# Side-chain replacements in a minibinder against a NifU N-terminal domain protein

The target is a bacterial NIF system FeS cluster assembly NifU N-terminal domain-containing protein.

Target sequence: MADLDEIYNTRILELAGAISHTERLEHADARATAHSKLCGSTVTIDLALRDGRVSDYGQSVKACLLGQASASVMAREIVGSTPDELHAVARKMRAMLKDGGPPPAGRWADLATLEPVRNYKARHASTLLVFDAVESALDDIAAGRDAAVAGQ

Starting binder: NKLITEFFYKLRMSILKIITKTIKKILEKGDPKEVFKYLIKLDNPDDDLDDVFDEVDKMSDEEITEDTIFFFEFPFTMVFLKFYRKFLKLFA

In silico complex, binder last:
Amino acid sequence: MADLDEIYNTRILELAGAISHTERLEHADARATAHSKLCGSTVTIDLALRDGRVSDYGQSVKACLLGQASASVMAREIVGSTPDELHAVARKMRAMLKDGGPPPAGRWADLATLEPVRNYKARHASTLLVFDAVESALDDIAAGRDAAVAGQ
Amino acid sequence: NKLITEFFYKLRMSILKIITKTIKKILEKGDPKEVFKYLIKLDNPDDDLDDVFDEVDKMSDEEITEDTIFFFEFPFTMVFLKFYRKFLKLFA
């Protein structure tokens, strides 16, 4: 069994306690749900995009403490972010957990608190769900814009 | 709010140790893969689970044990965070 103190520290709990944007949006450009049947975690997000940047965000996070911490940092930093930046942080998180990559930096630096999760494969899916959901919503928005342009 | 966070941290860690011990004891008495498949089915009663069960069949007993613990930890975490967040707001 894993050493729980290694991954469940007070900083993770602080991030989970500070979670924001937990009210759903009435009007969103896309909504996406990411779900893991193995662990039962589900993250649903609402995304509004304006002038190439996220203008509003909502989320419903049914996940372990680690997934809650990930969603907390996402909610804190996502407004004003571009789709390219969000795909980049999702790639950095997957690399950190699965491939020994460095943690995200800059305003995403609090995600480095999750680096020990790389040693706990059972926790990877829950930790990554919010990134999966956000990328899915961004892809839907991009596909809708591409379809609209093609149809004109 | 450091004192509140430290109290809830210690409380959570104590409860997780009890959950871990209990689940390991239950799994020692049965077939871990079949117990885990049953729990997945209860949580996803309307879904096609063939692909998921194929993945479970590939897992080691240690992986099954860890995922079963997470399965039961998850509802506790949701209730725990409700109380923790309420206490943070009350004493903010």

All structures here are computed rather than measured, as is every judgment that a replacement strengthens, weakens or preserves binding.

## L81F

With L81F, in binder helix 4, predicted binding is weaker, so leucine stays. L81 rests against target L65 and Q68. Phenylalanine keeps both and also reaches target L13 and A16, but binder E73 loses its hydrogen bond and packing with target Y8, and binder T77 leaves target L65. The larger ring probably makes its extra contacts at the expense of the fit further along the helix.

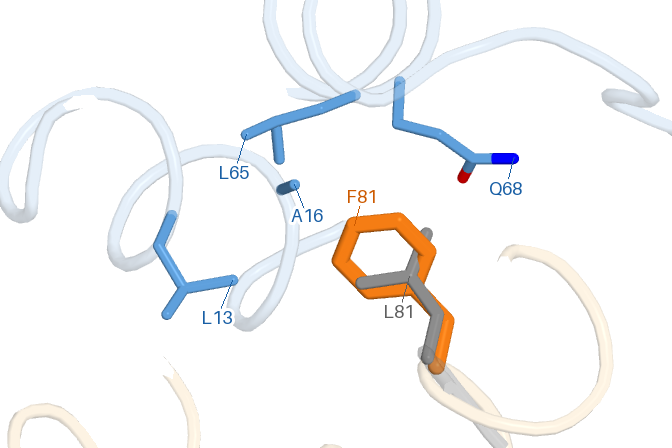
L81F, with the old side chain in gray, the new one in orange, and target L13, A16, L65 and Q68 in blue. Dashes in these pictures mark polar contacts in a single prediction; the discussion ignores those that don't recur across predictions.

## R85G

R85G, a turn further along helix 4, is expected to give a weaker binder and is dropped. Arginine hydrogen-bonds to target Q68 and the A16 backbone while lying against G17 and I19. Glycine only grazes G17, and the salt bridge from binder E73 to target R123 also disappears. Both the missing side chain and glycine's poor helix propensity could contribute.

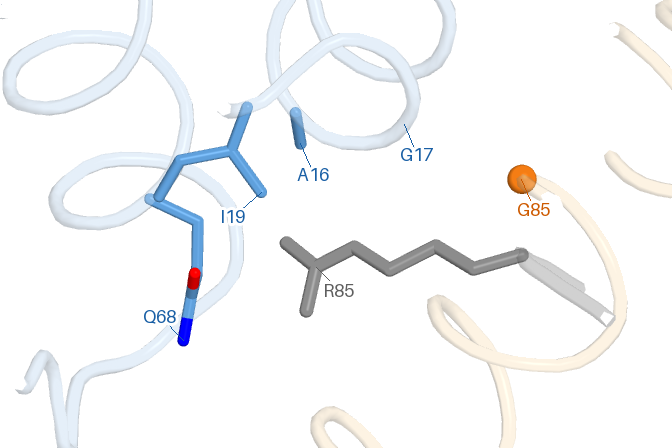
R85G beside target A16, G17, I19 and Q68.

## F70L

The modelled interface improves with F70L, also in helix 4, making this the best design so far. Phenylalanine sits against target R123, whereas leucine reaches C39 and C64 as well. A smaller, branched side chain may fit beside these cysteines more easily than a flat ring. Binder Y9, M13 and E66 also pick up target L13, Y8 and A2, respectively, although binder F80 loses target L13.

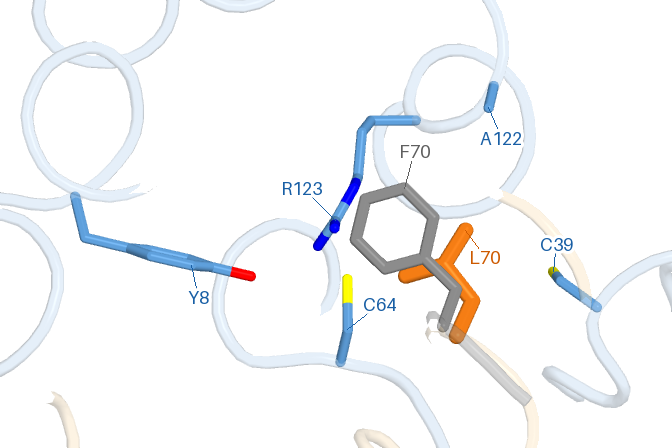
F70L among target Y8, C39, C64, A122 and R123.

## I40D

Adding I40D, in helix 2, to the F70L design makes predicted binding far weaker, so I40 is retained. Isoleucine only brushes target K37 and L38. The variant cannot be placed reliably on the target, leaving no new contacts to interpret. One possibility is that a charge at this hydrophobic position disrupts the binder's own packing.

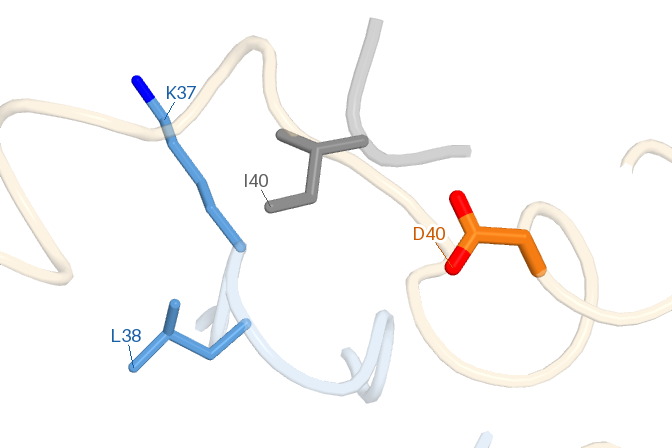
I40D laid onto the earlier design's pose, near target K37 and L38.

## V52M

The helix 3 variant V52M is expected to be a weaker binder and is set aside. Valine touches target K37; methionine extends to L38 too, and binder F80 regains target L13. These added contacts do not explain the decline.

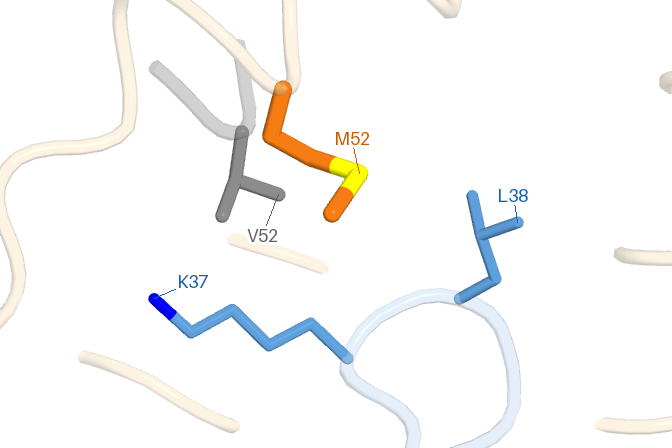
V52M next to target K37 and L38.

## D67Y

Predicted binding is stronger with D67Y in helix 4, which joins F70L in the best design so far. Aspartate hardly reaches target L38 and A122, while tyrosine settles against both. An aromatic ring plausibly suits these nonpolar side chains better than a short carboxylate does. Elsewhere, binder K17 gains a salt bridge to target D5, while binder E66 loses one to target R123.

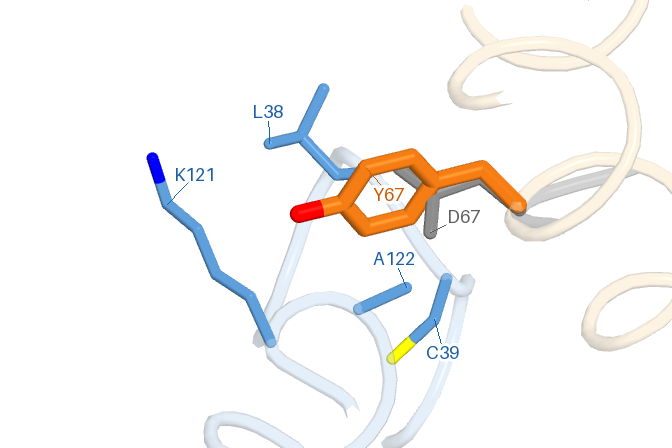
D67Y with target L38, C39, K121 and A122.

## F74Y/L81Y

With F74Y/L81Y, both in helix 4, the modelled interface deteriorates sharply, and neither is kept. Y74 preserves phenylalanine's contacts with target G40, K62 and A63 and adds a hydrogen bond to the G40 backbone. Binder Y81 gains target L13 and A16 but gives up Q68, and binder R85 loses its hydrogen bond to the target A16 backbone. The result is consistent with the poor tolerance for a ring suggested by L81F, but Y74 may share the blame.

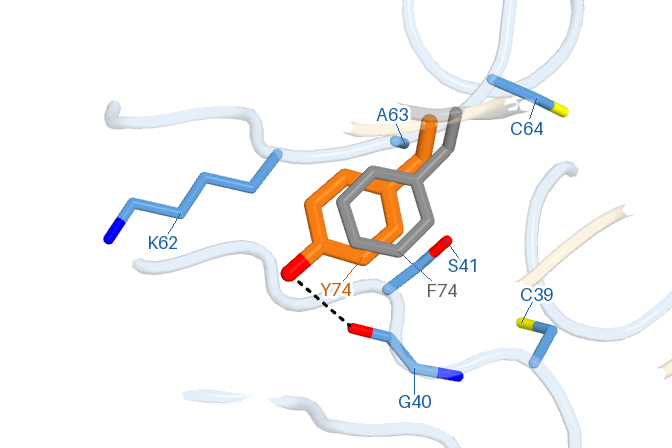
F74Y surrounded by target C39, G40, S41, K62, A63 and C64.

## Y84V

Y84V, late in helix 4, weakens predicted binding, so tyrosine remains. Its ring lies across target L13 and G17, whereas valine finds no lasting contact. Binder T5 and Y9 also let go of target L13. Glycine leaves an open spot on a helix surface, and valine is probably too short to cover this one.

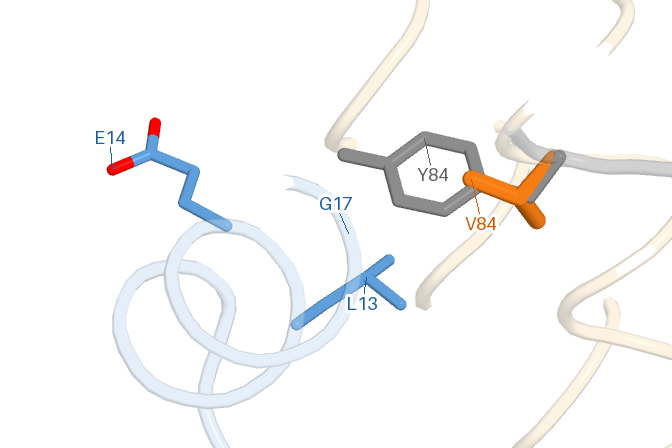
Y84V facing target L13, E14 and G17.

## R12Y/F36L

The variant R12Y/F36L, altering helices 1 and 2, is expected to be a stronger binder, and both replacements are carried forward. R12 contacts target Y8 and L65, while tyrosine keeps only L65. At binder position 36, leucine merely skims target L38, which phenylalanine leaned on.

The gains appear elsewhere: binder Y9 hydrogen-bonds to the target N9 backbone, and binder E73 and M78 meet target C64 and V61, respectively. The pair may help the binder seat itself, but neither replacement can be credited alone.

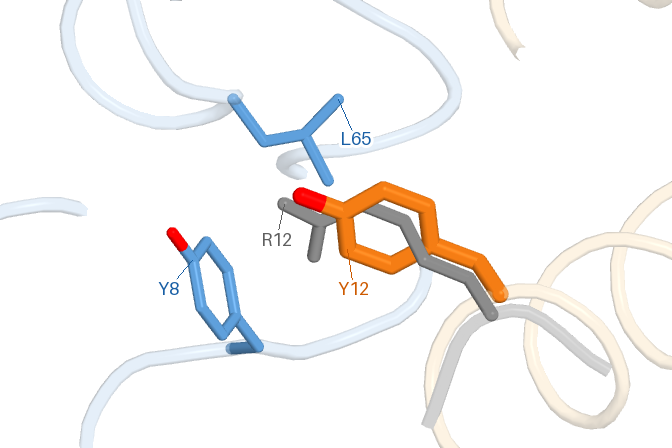
R12Y near target Y8 and L65.

## T77F/R85S

Predicted binding is much weaker for T77F/R85S in helix 4, and the pair is discarded. T77 nestles against target C64 and L65, yet phenylalanine holds no consistent contact, perhaps because it cannot fit there. Serine at binder position 85 trades arginine's broad reach for a hydrogen bond to the target G17 backbone. Binder E62 and E66 also lose their hydrogen bonds to the backbone of target M1 and A2. Either replacement, or both, could be responsible.

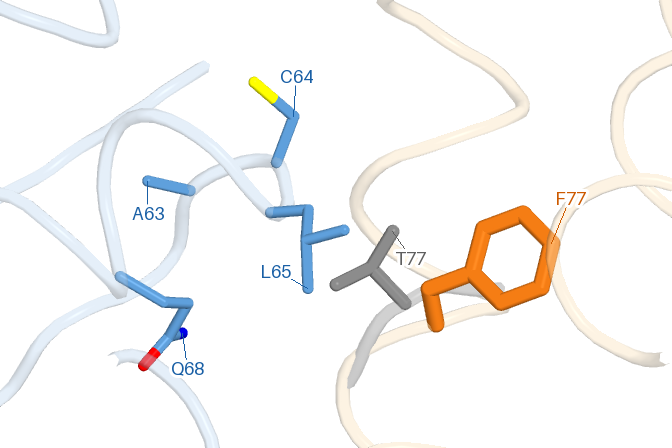
T77F alongside target A63, C64, L65 and Q68.

## M59L

M59L, in the loop before helix 4, leaves predicted binding about the same and is not adopted. Methionine touches target L38, and leucine does not maintain that contact. It seems dispensable, possibly because binder Y67 also covers that residue.

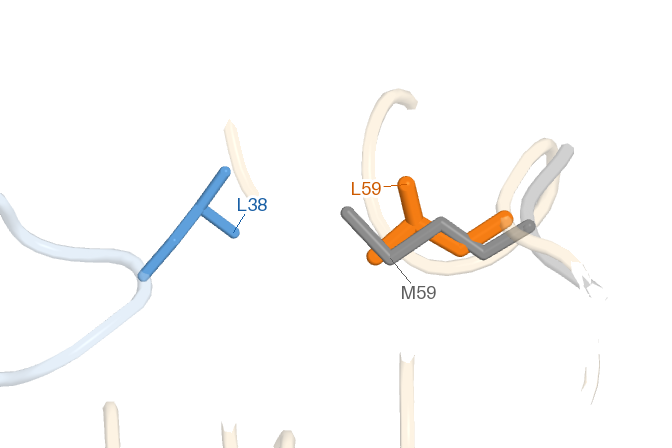
M59L and target L38.

## D43Y/T77Y

The modelled interface deteriorates with D43Y/T77Y, in helices 2 and 4, so the best design so far stands. D43 has only glancing contact with target H35 and G40, and its replacement engages nothing steadily. Binder Y77 meets target A63 and C64 and hydrogen-bonds to the C64 backbone, but loses threonine's contact with L65. Binder Y9 and M13 shed contacts too. Bulk at position 77 is again a suspect, though neither variant isolates it.

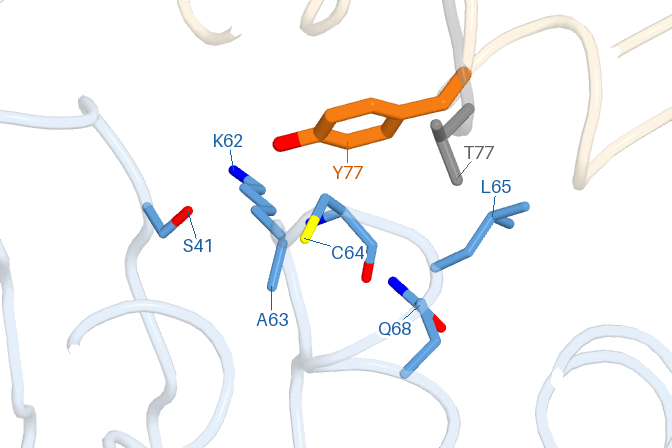
T77Y with target S41, K62, A63, C64, L65 and Q68.

## T20F/R85I

T20F/R85I, in helices 1 and 4, is expected to bind about as well as the best design so far and is not taken up. T20 scarcely reaches target L4, whereas phenylalanine spreads over M1, A2 and L4. Binder I85 keeps target G17 but lacks arginine's hydrogen bonds. A gain at one site may offset a loss at the other, or both may be nearly neutral.

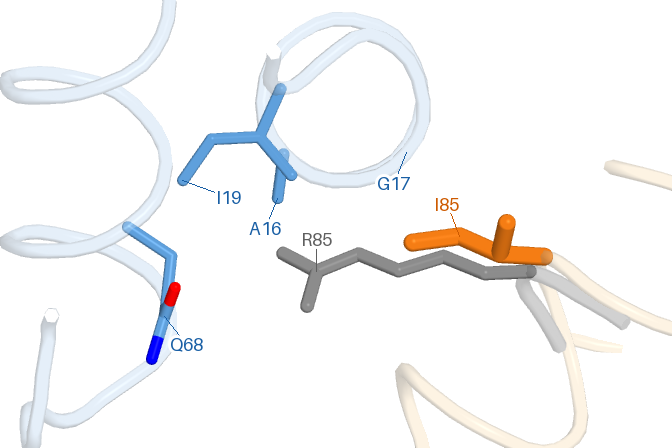
R85I opposite target A16, G17, I19 and Q68.

## K86L

Predicted binding is essentially unchanged by K86L in helix 4, and lysine stays. Neither side chain makes sustained contact with the target, which probably explains why removing the charge matters so little.

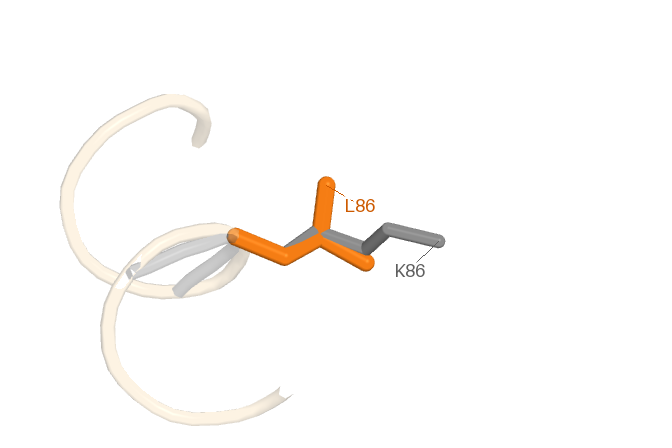
K86L, with no target residue close enough to be drawn.

## F8M/E55W

With F8M/E55W, in helices 1 and 3, the modelled interface holds level, and neither is carried forward. Binder position 8 only brushes target L13 with either side chain. Tryptophan at binder position 55 rests on target L38, which glutamate hardly reached, but binder R85 loses target I19 and its hydrogen bond to the A16 backbone. These shifts may cancel out.

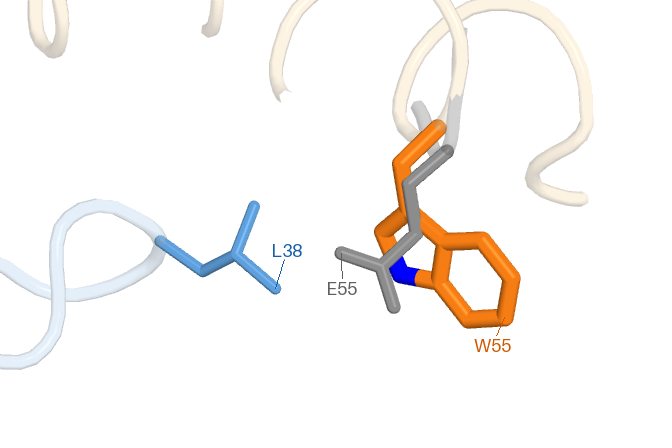
E55W beside target L38.

## The overall best design

The best design carries R12Y/F36L/D67Y/F70L. Its predicted binding is far stronger than that of the start, and its interface is modelled with confidence.

Final binder: NKLITEFFYKLYMSILKIITKTIKKILEKGDPKEVLKYLIKLDNPDDDLDDVFDEVDKMSDEEITEYTILFFEFPFTMVFLKFYRKFLKLFA

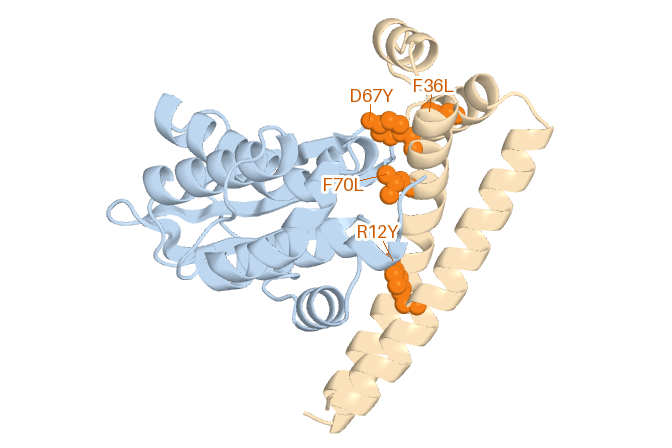
The whole final complex, with the target in pale blue, the binder in pale orange and the side chains that differ from the start as orange spheres.

## What this target wants from a binder

The predictions favor an interface built mainly on binder helix 4, with side chains sized to each site. Tyrosine at 67 covers target L38 and A122, leucine at 70 fits beside target C39 and C64, leucine at 81 meets target L65 and Q68, and tyrosine at 84 spans target L13 and G17. Binder F74 and the compact T77 fill the stretch between. Polar links come from binder E73, to target Y8 and R123, and binder R85, to target A16 and Q68, although isoleucine at 85 is tolerated alongside T20F.

In helix 1, binder Y9, M13 and L16 supply aromatic and aliphatic packing around target Y8, and binder Y12 and L36 are favored as a pair.

The predictions disfavor aromatic rings at binder position 81, aspartate at 40, methionine at 52, valine at 84 and glycine at 85. Rings at 77 are suspect too, though that evidence comes only from paired replacements. Judge each replacement across the whole interface, since a larger side chain can add local contacts while predicted binding falls.